A tryptophan near the start of a helix marks the binding site on this target, a Nitrosopumilus output domain-containing protein from Thermoprotei. The site is largely helical and hydrophobic, and the binder is a 69-residue minibinder that meets it with two helices. Every structure and binding outcome here comes from computation, not experiment.

Target sequence: MLEVTATDPCKEVLGKHEDVRLGVAKLLNSIAPWLFQVLNFHFKMKLGKDIVTLLINSPKEFYEALTKIYGELGAEMLIEVLDKKLRELKLVESPTQTLTYIIKYGEDREEICKLLLKIAEKT

Starting binder: SVKEFLKLNVEVAKEFSSTLKKYEEAEEEGDDEEAEKLFKKLEKLIEISNGLMKGVIILHLFKDELDNQ

Backbone model:
């Protein structure tokens, strides 16, 4: 059975949503206690979607919401801190493609979903 | 001081978490008046917490820069 090789990684994230949510929560909360909970409630209140659902379906909308919270510079700083933490865990290794570019422009949804799966497995 | 700032951030985030739990309980019980009151408190706490969290994010970048000297 070769379902894994043919399966959209974003559909796999949906099947592992709780594990992905916990991994994202641990990552964000390593920056500051409760950061995940504050952001996630804000996104649910304003957009009707949790962080993981936004990242899967519309990473650009996730980034835009961050800019409304922290300003454009603040959003970029948060993503930069996340990029550094992910590189420390060896989950992002590209020297030329930054996490900011992937999320801000939102054009490679599969890459984001693959990363979310790695976060779930490593945390 | 940086220590006092970080403590304030944690205290605000804890109050947010406690208030969120009470809000969810009020919604589950159908207490619409209490839920509306708690939601307004959550809106204020989120504004304060977002400002403090931005500061914590900035401190992470400065710490990394200092460690790389």

The binder's first helix lies against target W34, Q37, V38 and F41. Its second runs from target F41 and M45, past H42 and Y70, to I31 and V81. Mutations are always in the binder, and each trial is compared with the baseline, the best design so far.

Trial 1 combines L20M, at a leucine resting on target F41, with I57V, at an isoleucine touching target Y70, M77 and L78. Predicted affinity is far lower. M20 keeps F41, but V57 loses Y70, and binder N50 loses its hydrogen bond to target H42. Valine may be too short, though the methionine could share the blame.

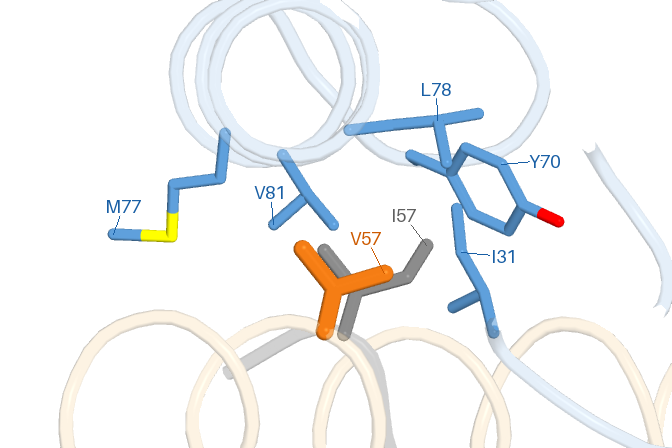
I57V near target Y70, M77 and L78, with the old side chain gray, the new one orange and target residues blue. Here and below, any dashes link polar atoms that lie close in one sampled model; the description keeps to bonds found in a majority of the models.

Trial 2 pairs I57M with H60Y, replacing a histidine that touches target I31 and V81 and hydrogen-bonds to the I31 backbone. Predicted binding is reduced. M57 keeps all three of the isoleucine's partners. Y60 trades I31 for target K85 and a hydrogen bond to E88, while binder D64 loses its salt bridge to target K84. The longer ring probably cannot reproduce the backbone bond.

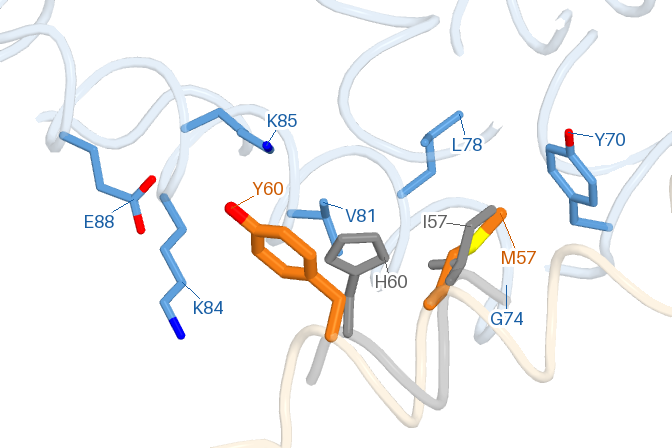
I57M and H60Y with target Y70, L78, V81, K85 and E88.

Trial 3 tries I57L together with S17F, at a serine lying against target W34. The pair is predicted to be damaging. F17 only grazes W34 and Q37, and L57 exchanges Y70 for V81, so neither seems to fit its surface well.

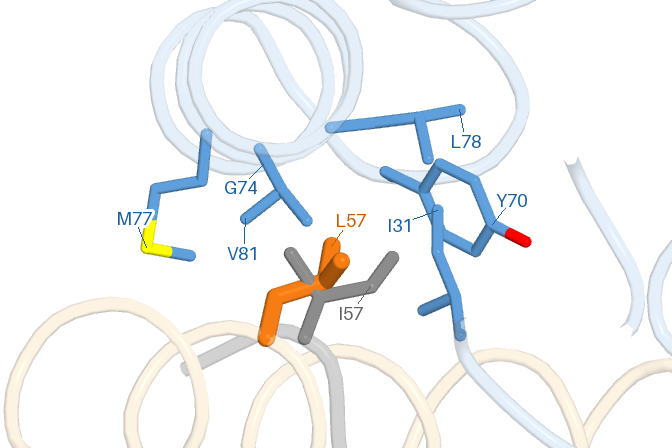
I57L among target Y70, M77, L78 and V81.

Trial 4 makes F16I, F39V and N50T. Binder F16 covers target Q37, V38 and F41, F39 covers F41 and M45, and N50 touches I69 and hydrogen-bonds to H42. Predicted affinity is much lower, and no reliable binding pose emerges. Removing both rings around F41 is a plausible cause, but it cannot be separated from the change at 50.

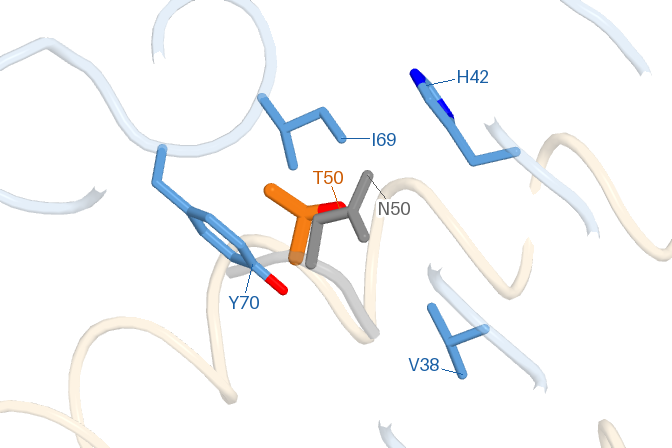
N50T near target V38, H42, I69 and Y70.

In trial 5, F39A removes the ring facing target F41, V56I enlarges a contact with A32, and I57Q puts an amide against Y70, M77 and L78. The set is predicted to be severely damaging. The binder's placement becomes uncertain, perhaps because it gives up hydrophobic surface at both ends of the site.

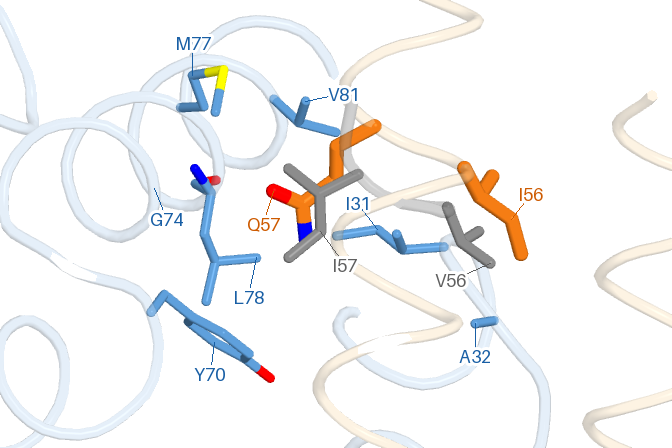
I57Q and V56I, overlaid on the earlier design's pose, with target A32, Y70, M77 and L78.

Trial 6 introduces V10R, where valine just brushes target P33, and S17A, opposite W34. Predicted binding is improved, and both mutations enter the baseline. R10 now lies against P33 and A17 keeps W34. Arginine's reach or alanine's preference for helices could account for the gain.

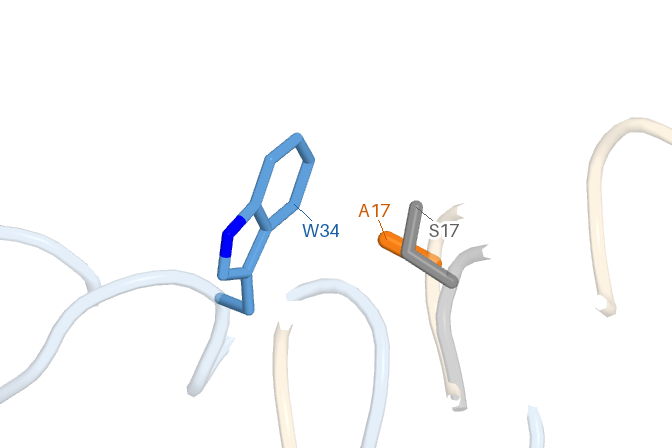
S17A beside target W34.

Trial 7 adds a hydroxyl over target F41 and M45 with F39Y, and removes a side chain touching V38 with S49G. Predicted affinity falls steeply. Y39 keeps both partners, but G49 makes no lasting contact, and hydrogen bonds from binder N50 to target H42 and from binder K54 to the Y70 backbone disappear. Glycine may loosen the middle of the helix.

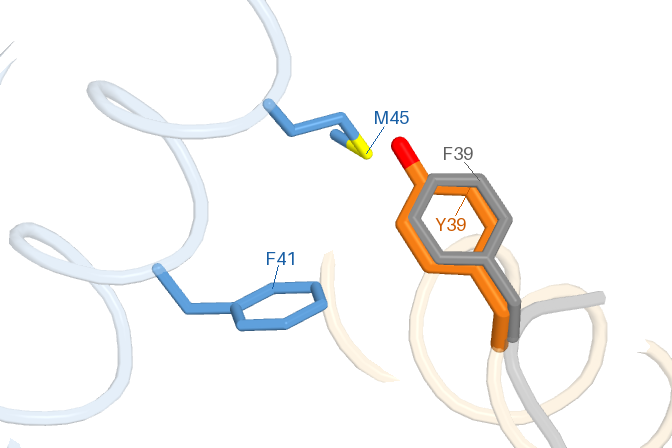
F39Y with target F41 and M45.

Trial 8 combines S49G with E33K, away from the interface, and I58L, at a contact with target M77. Predicted binding is greatly reduced. K33 stays clear of the target and L58 keeps M77, while the same two hydrogen bonds vanish. That repetition points toward the shared glycine.

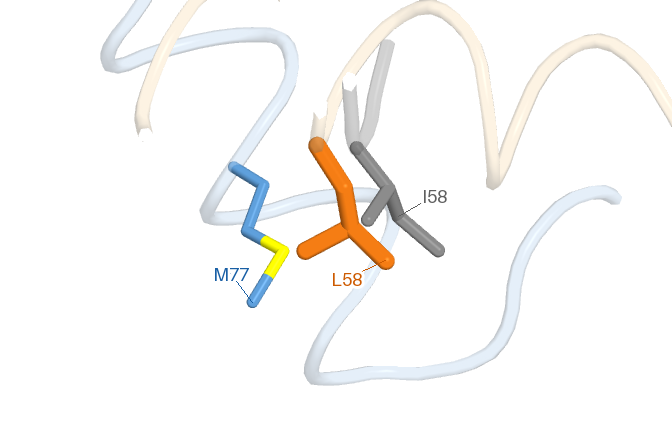
I58L beside target M77.

Trial 9 places leucines at two sites, F39L opposite target F41 and M45, and V56L opposite A32. The result is a much lower predicted affinity. L56 retains A32, but L39 no longer reaches M45, binder F16 loses F41, and the N50 bond to H42 breaks. A ring at 39 may help seat this whole region, although crowding at 56 is also possible.

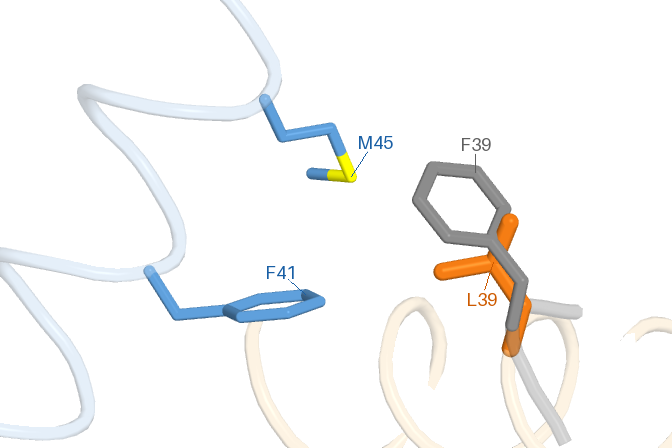
F39L with target F41 and M45.

Trial 10 makes K14E, at a lysine skimming target W34, A17K, also facing W34, and I46Q, at an isoleucine touching F41, H42 and M45. Together they are predicted to be tolerated, and the baseline stays. E14 remains marginal and K17 adds Q37. Q46 loses M45 but hydrogen-bonds to the side chain and backbone of H42 as binder N50 lets go, apparently replacing one polar link with another.

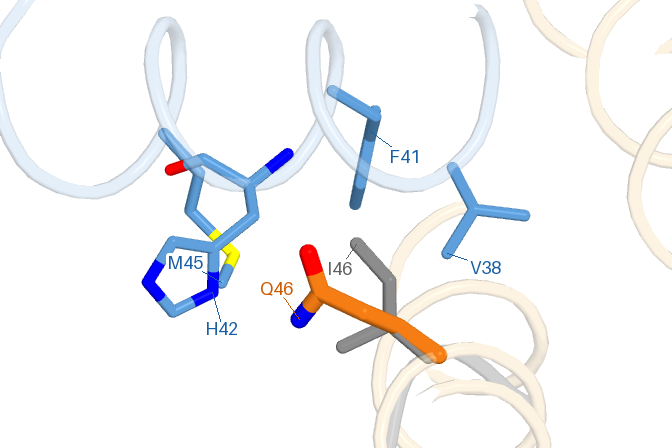
I46Q near target F41, H42 and M45.

Trial 11 enlarges contacts with target W34 and V38 through A13I and S49L, and repeats I57V opposite Y70, M77 and L78. Predicted binding is reduced. I13 and L49 keep their partners, but V57 again misses Y70, and binder M53 loses target A32 and Y70. The added bulk may displace the helix, or the valine may underfill its patch.

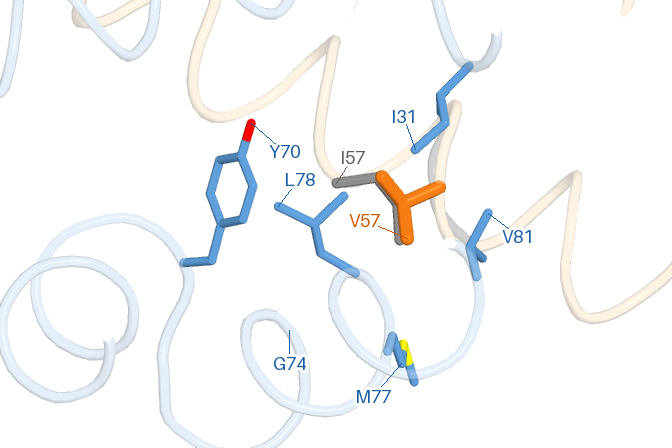
I57V with target Y70, M77 and L78.

Trial 12 joins F39Y, over target F41 and M45, to H60N, at the histidine bonded to the I31 backbone. Predicted binding is essentially unchanged, so neither is kept. Y39 holds both contacts, and N60 preserves the hydrogen bond and the V81 contact. Asparagine seems able to stand in as a donor, and the tolerance of tyrosine casts further suspicion on S49G in trial 7.

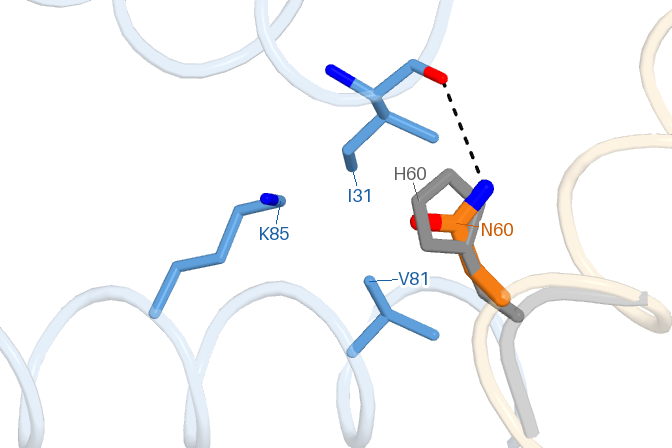
H60N near target I31, V81 and K85.

Trial 13 installs three phenylalanines: K14F at the fringe of target W34, L20F against F41, and M53F, where methionine touches A32, L35 and Y70. They are predicted to be highly damaging. F14 makes no sustained contact, F20 keeps F41, and F53 adds V38. The contacts do not explain the loss, though rigid rings may fit less well than the flexible chains they replace.

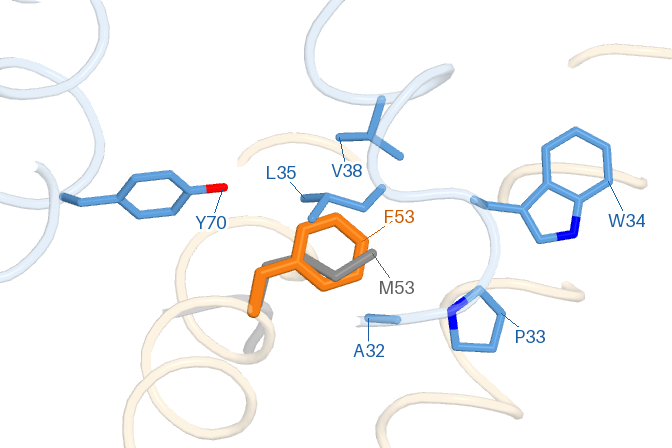
M53F among target A32, L35, V38 and Y70.

Trial 14 tests A17Y, facing target W34, and Y23L, at a tyrosine lightly touching F41. Predicted affinity is lower. Y17 reaches W34 and Q37, while L23 falls out of contact. Both trials with a ring at 17 fare worse, suggesting a poor fit for rigid bulk there, but neither isolates it.

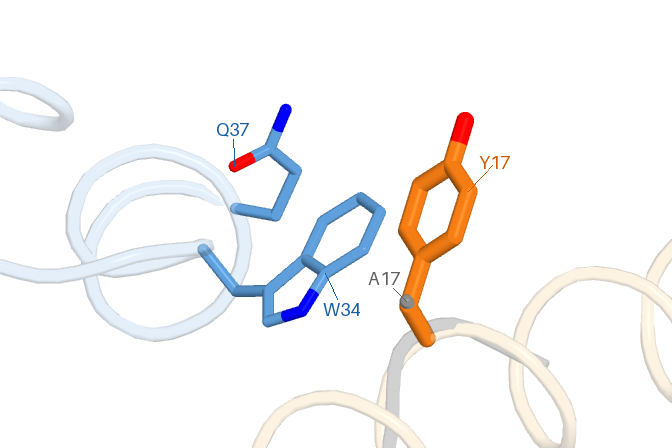
A17Y with target W34 and Q37.

Trial 15 brings polar groups to three hydrophobic contacts: L20Y at target F41, S49N at V38, and I57H at Y70, M77 and L78. Predicted binding is sharply reduced, with no dependable pose. Burying these groups without hydrogen-bond partners is a possible reason.

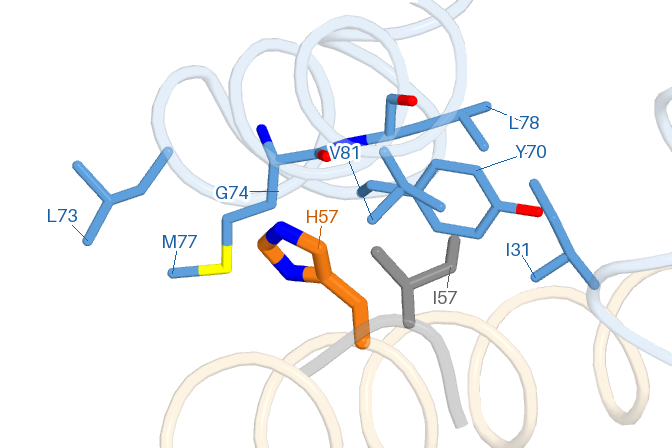
I57H, overlaid on the earlier design's pose, with target Y70, M77 and L78.

Trial 16 combines K14W, at the edge of target W34, with F16Y, at the ring spanning Q37, V38 and F41. Predicted affinity drops a long way. Binder W14 still only skims the target's tryptophan, Y16 loses Q37, and binder I46 loses F41. Position 16 may have no room for a hydroxyl.

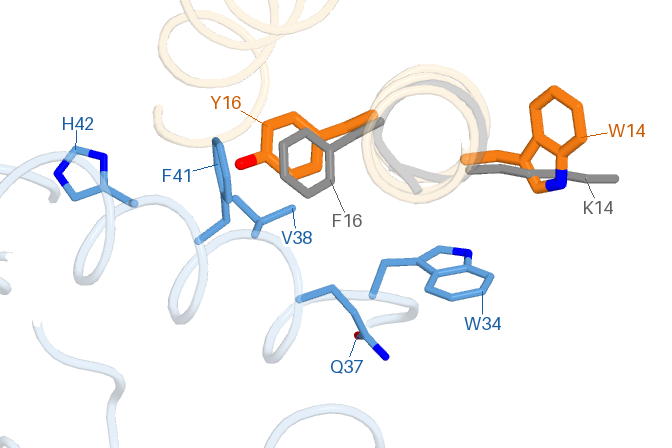
F16Y and K14W near target W34, Q37, V38 and F41.

Trial 17 makes E4A and V12L, neither at a position in steady contact, along with F39Y over target F41 and M45. The combination is predicted to be advantageous, and all three join the baseline. A4 stays off the target and Y39 keeps its partners. L12 now reaches W34, and binder N9 touches P33 and hydrogen-bonds to W34, while R10 and A17 lose their contacts. This new arrangement around the tryptophan is the likeliest source of the gain.

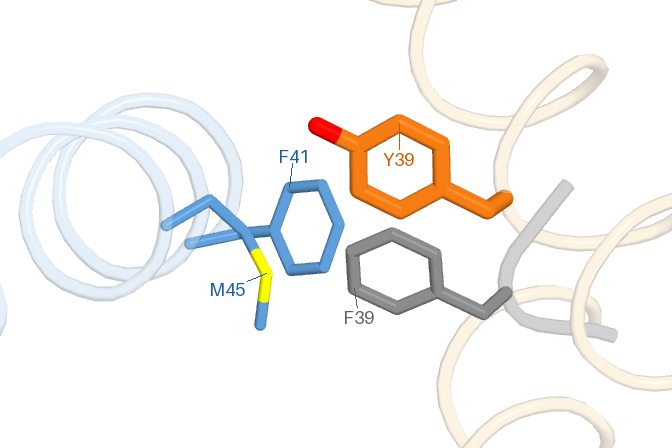
F39Y against target F41 and M45.

Trial 18 revisits H60N, at the target I31 backbone, with L61K, at a leucine touching V81. Predicted binding is reduced, leaving the baseline in place. N60 keeps the I31 bond but loses a backbone hydrogen bond to target K84. K61 keeps V81 and forms a salt bridge with E80, yet distant binder N9 loses P33 and W34. Since H60N was tolerated earlier, lysine is the stronger suspect, although the baseline has since changed.

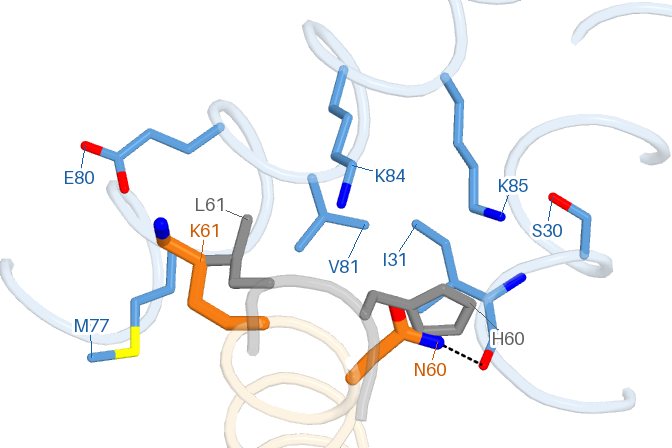
H60N and L61K with target I31, E80, V81 and K84.

The best design comes from trial 17 and carries E4A, V10R, V12L, S17A and F39Y. Its predicted binding is far better than that of the start, and its interface is modelled with confidence.

Final binder: SVKAFLKLNRELAKEFASTLKKYEEAEEEGDDEEAEKLYKKLEKLIEISNGLMKGVIILHLFKDELDNQ

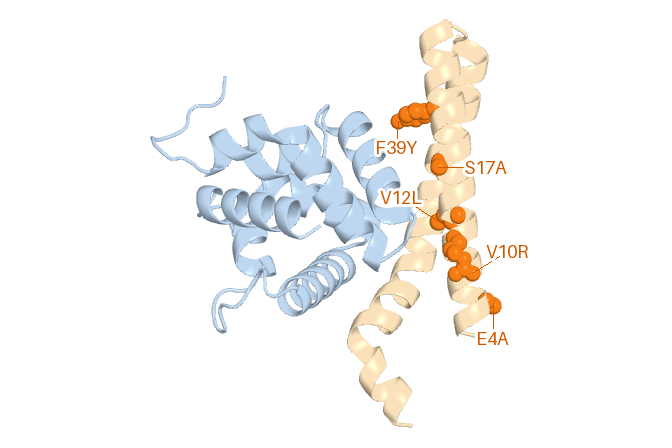
The final complex, with the target pale blue, the binder pale orange and side chains that differ from the start as orange spheres.

The predictions favor a binder that encloses the target's two aromatic landmarks. Target W34 takes hydrophobic contact from binder L12, A13 and M53 and a hydrogen bond from N9. Target F41 is surrounded by binder F16, L20, Y23, L42, I46 and a phenylalanine or tyrosine at 39 that also reaches M45. Along the second helix, they favor methionine at 53, valine at 56, isoleucine at 57 and leucine at 61, covering the hydrophobic surface formed by target I31, A32, Y70, M77, L78 and V81. Binder N50 supplies a hydrogen bond, to the target I69 backbone in the final design, and position 60 suits a compact donor to the I31 backbone.

Because mutations always come in groups, the cautions are inferences. The predictions disfavor glycine at 49, a non-aromatic residue at 39, rings at 14, 17 or 53, and replacement of F16, L20 or I57. Added bulk or a new salt bridge does not by itself raise predicted affinity.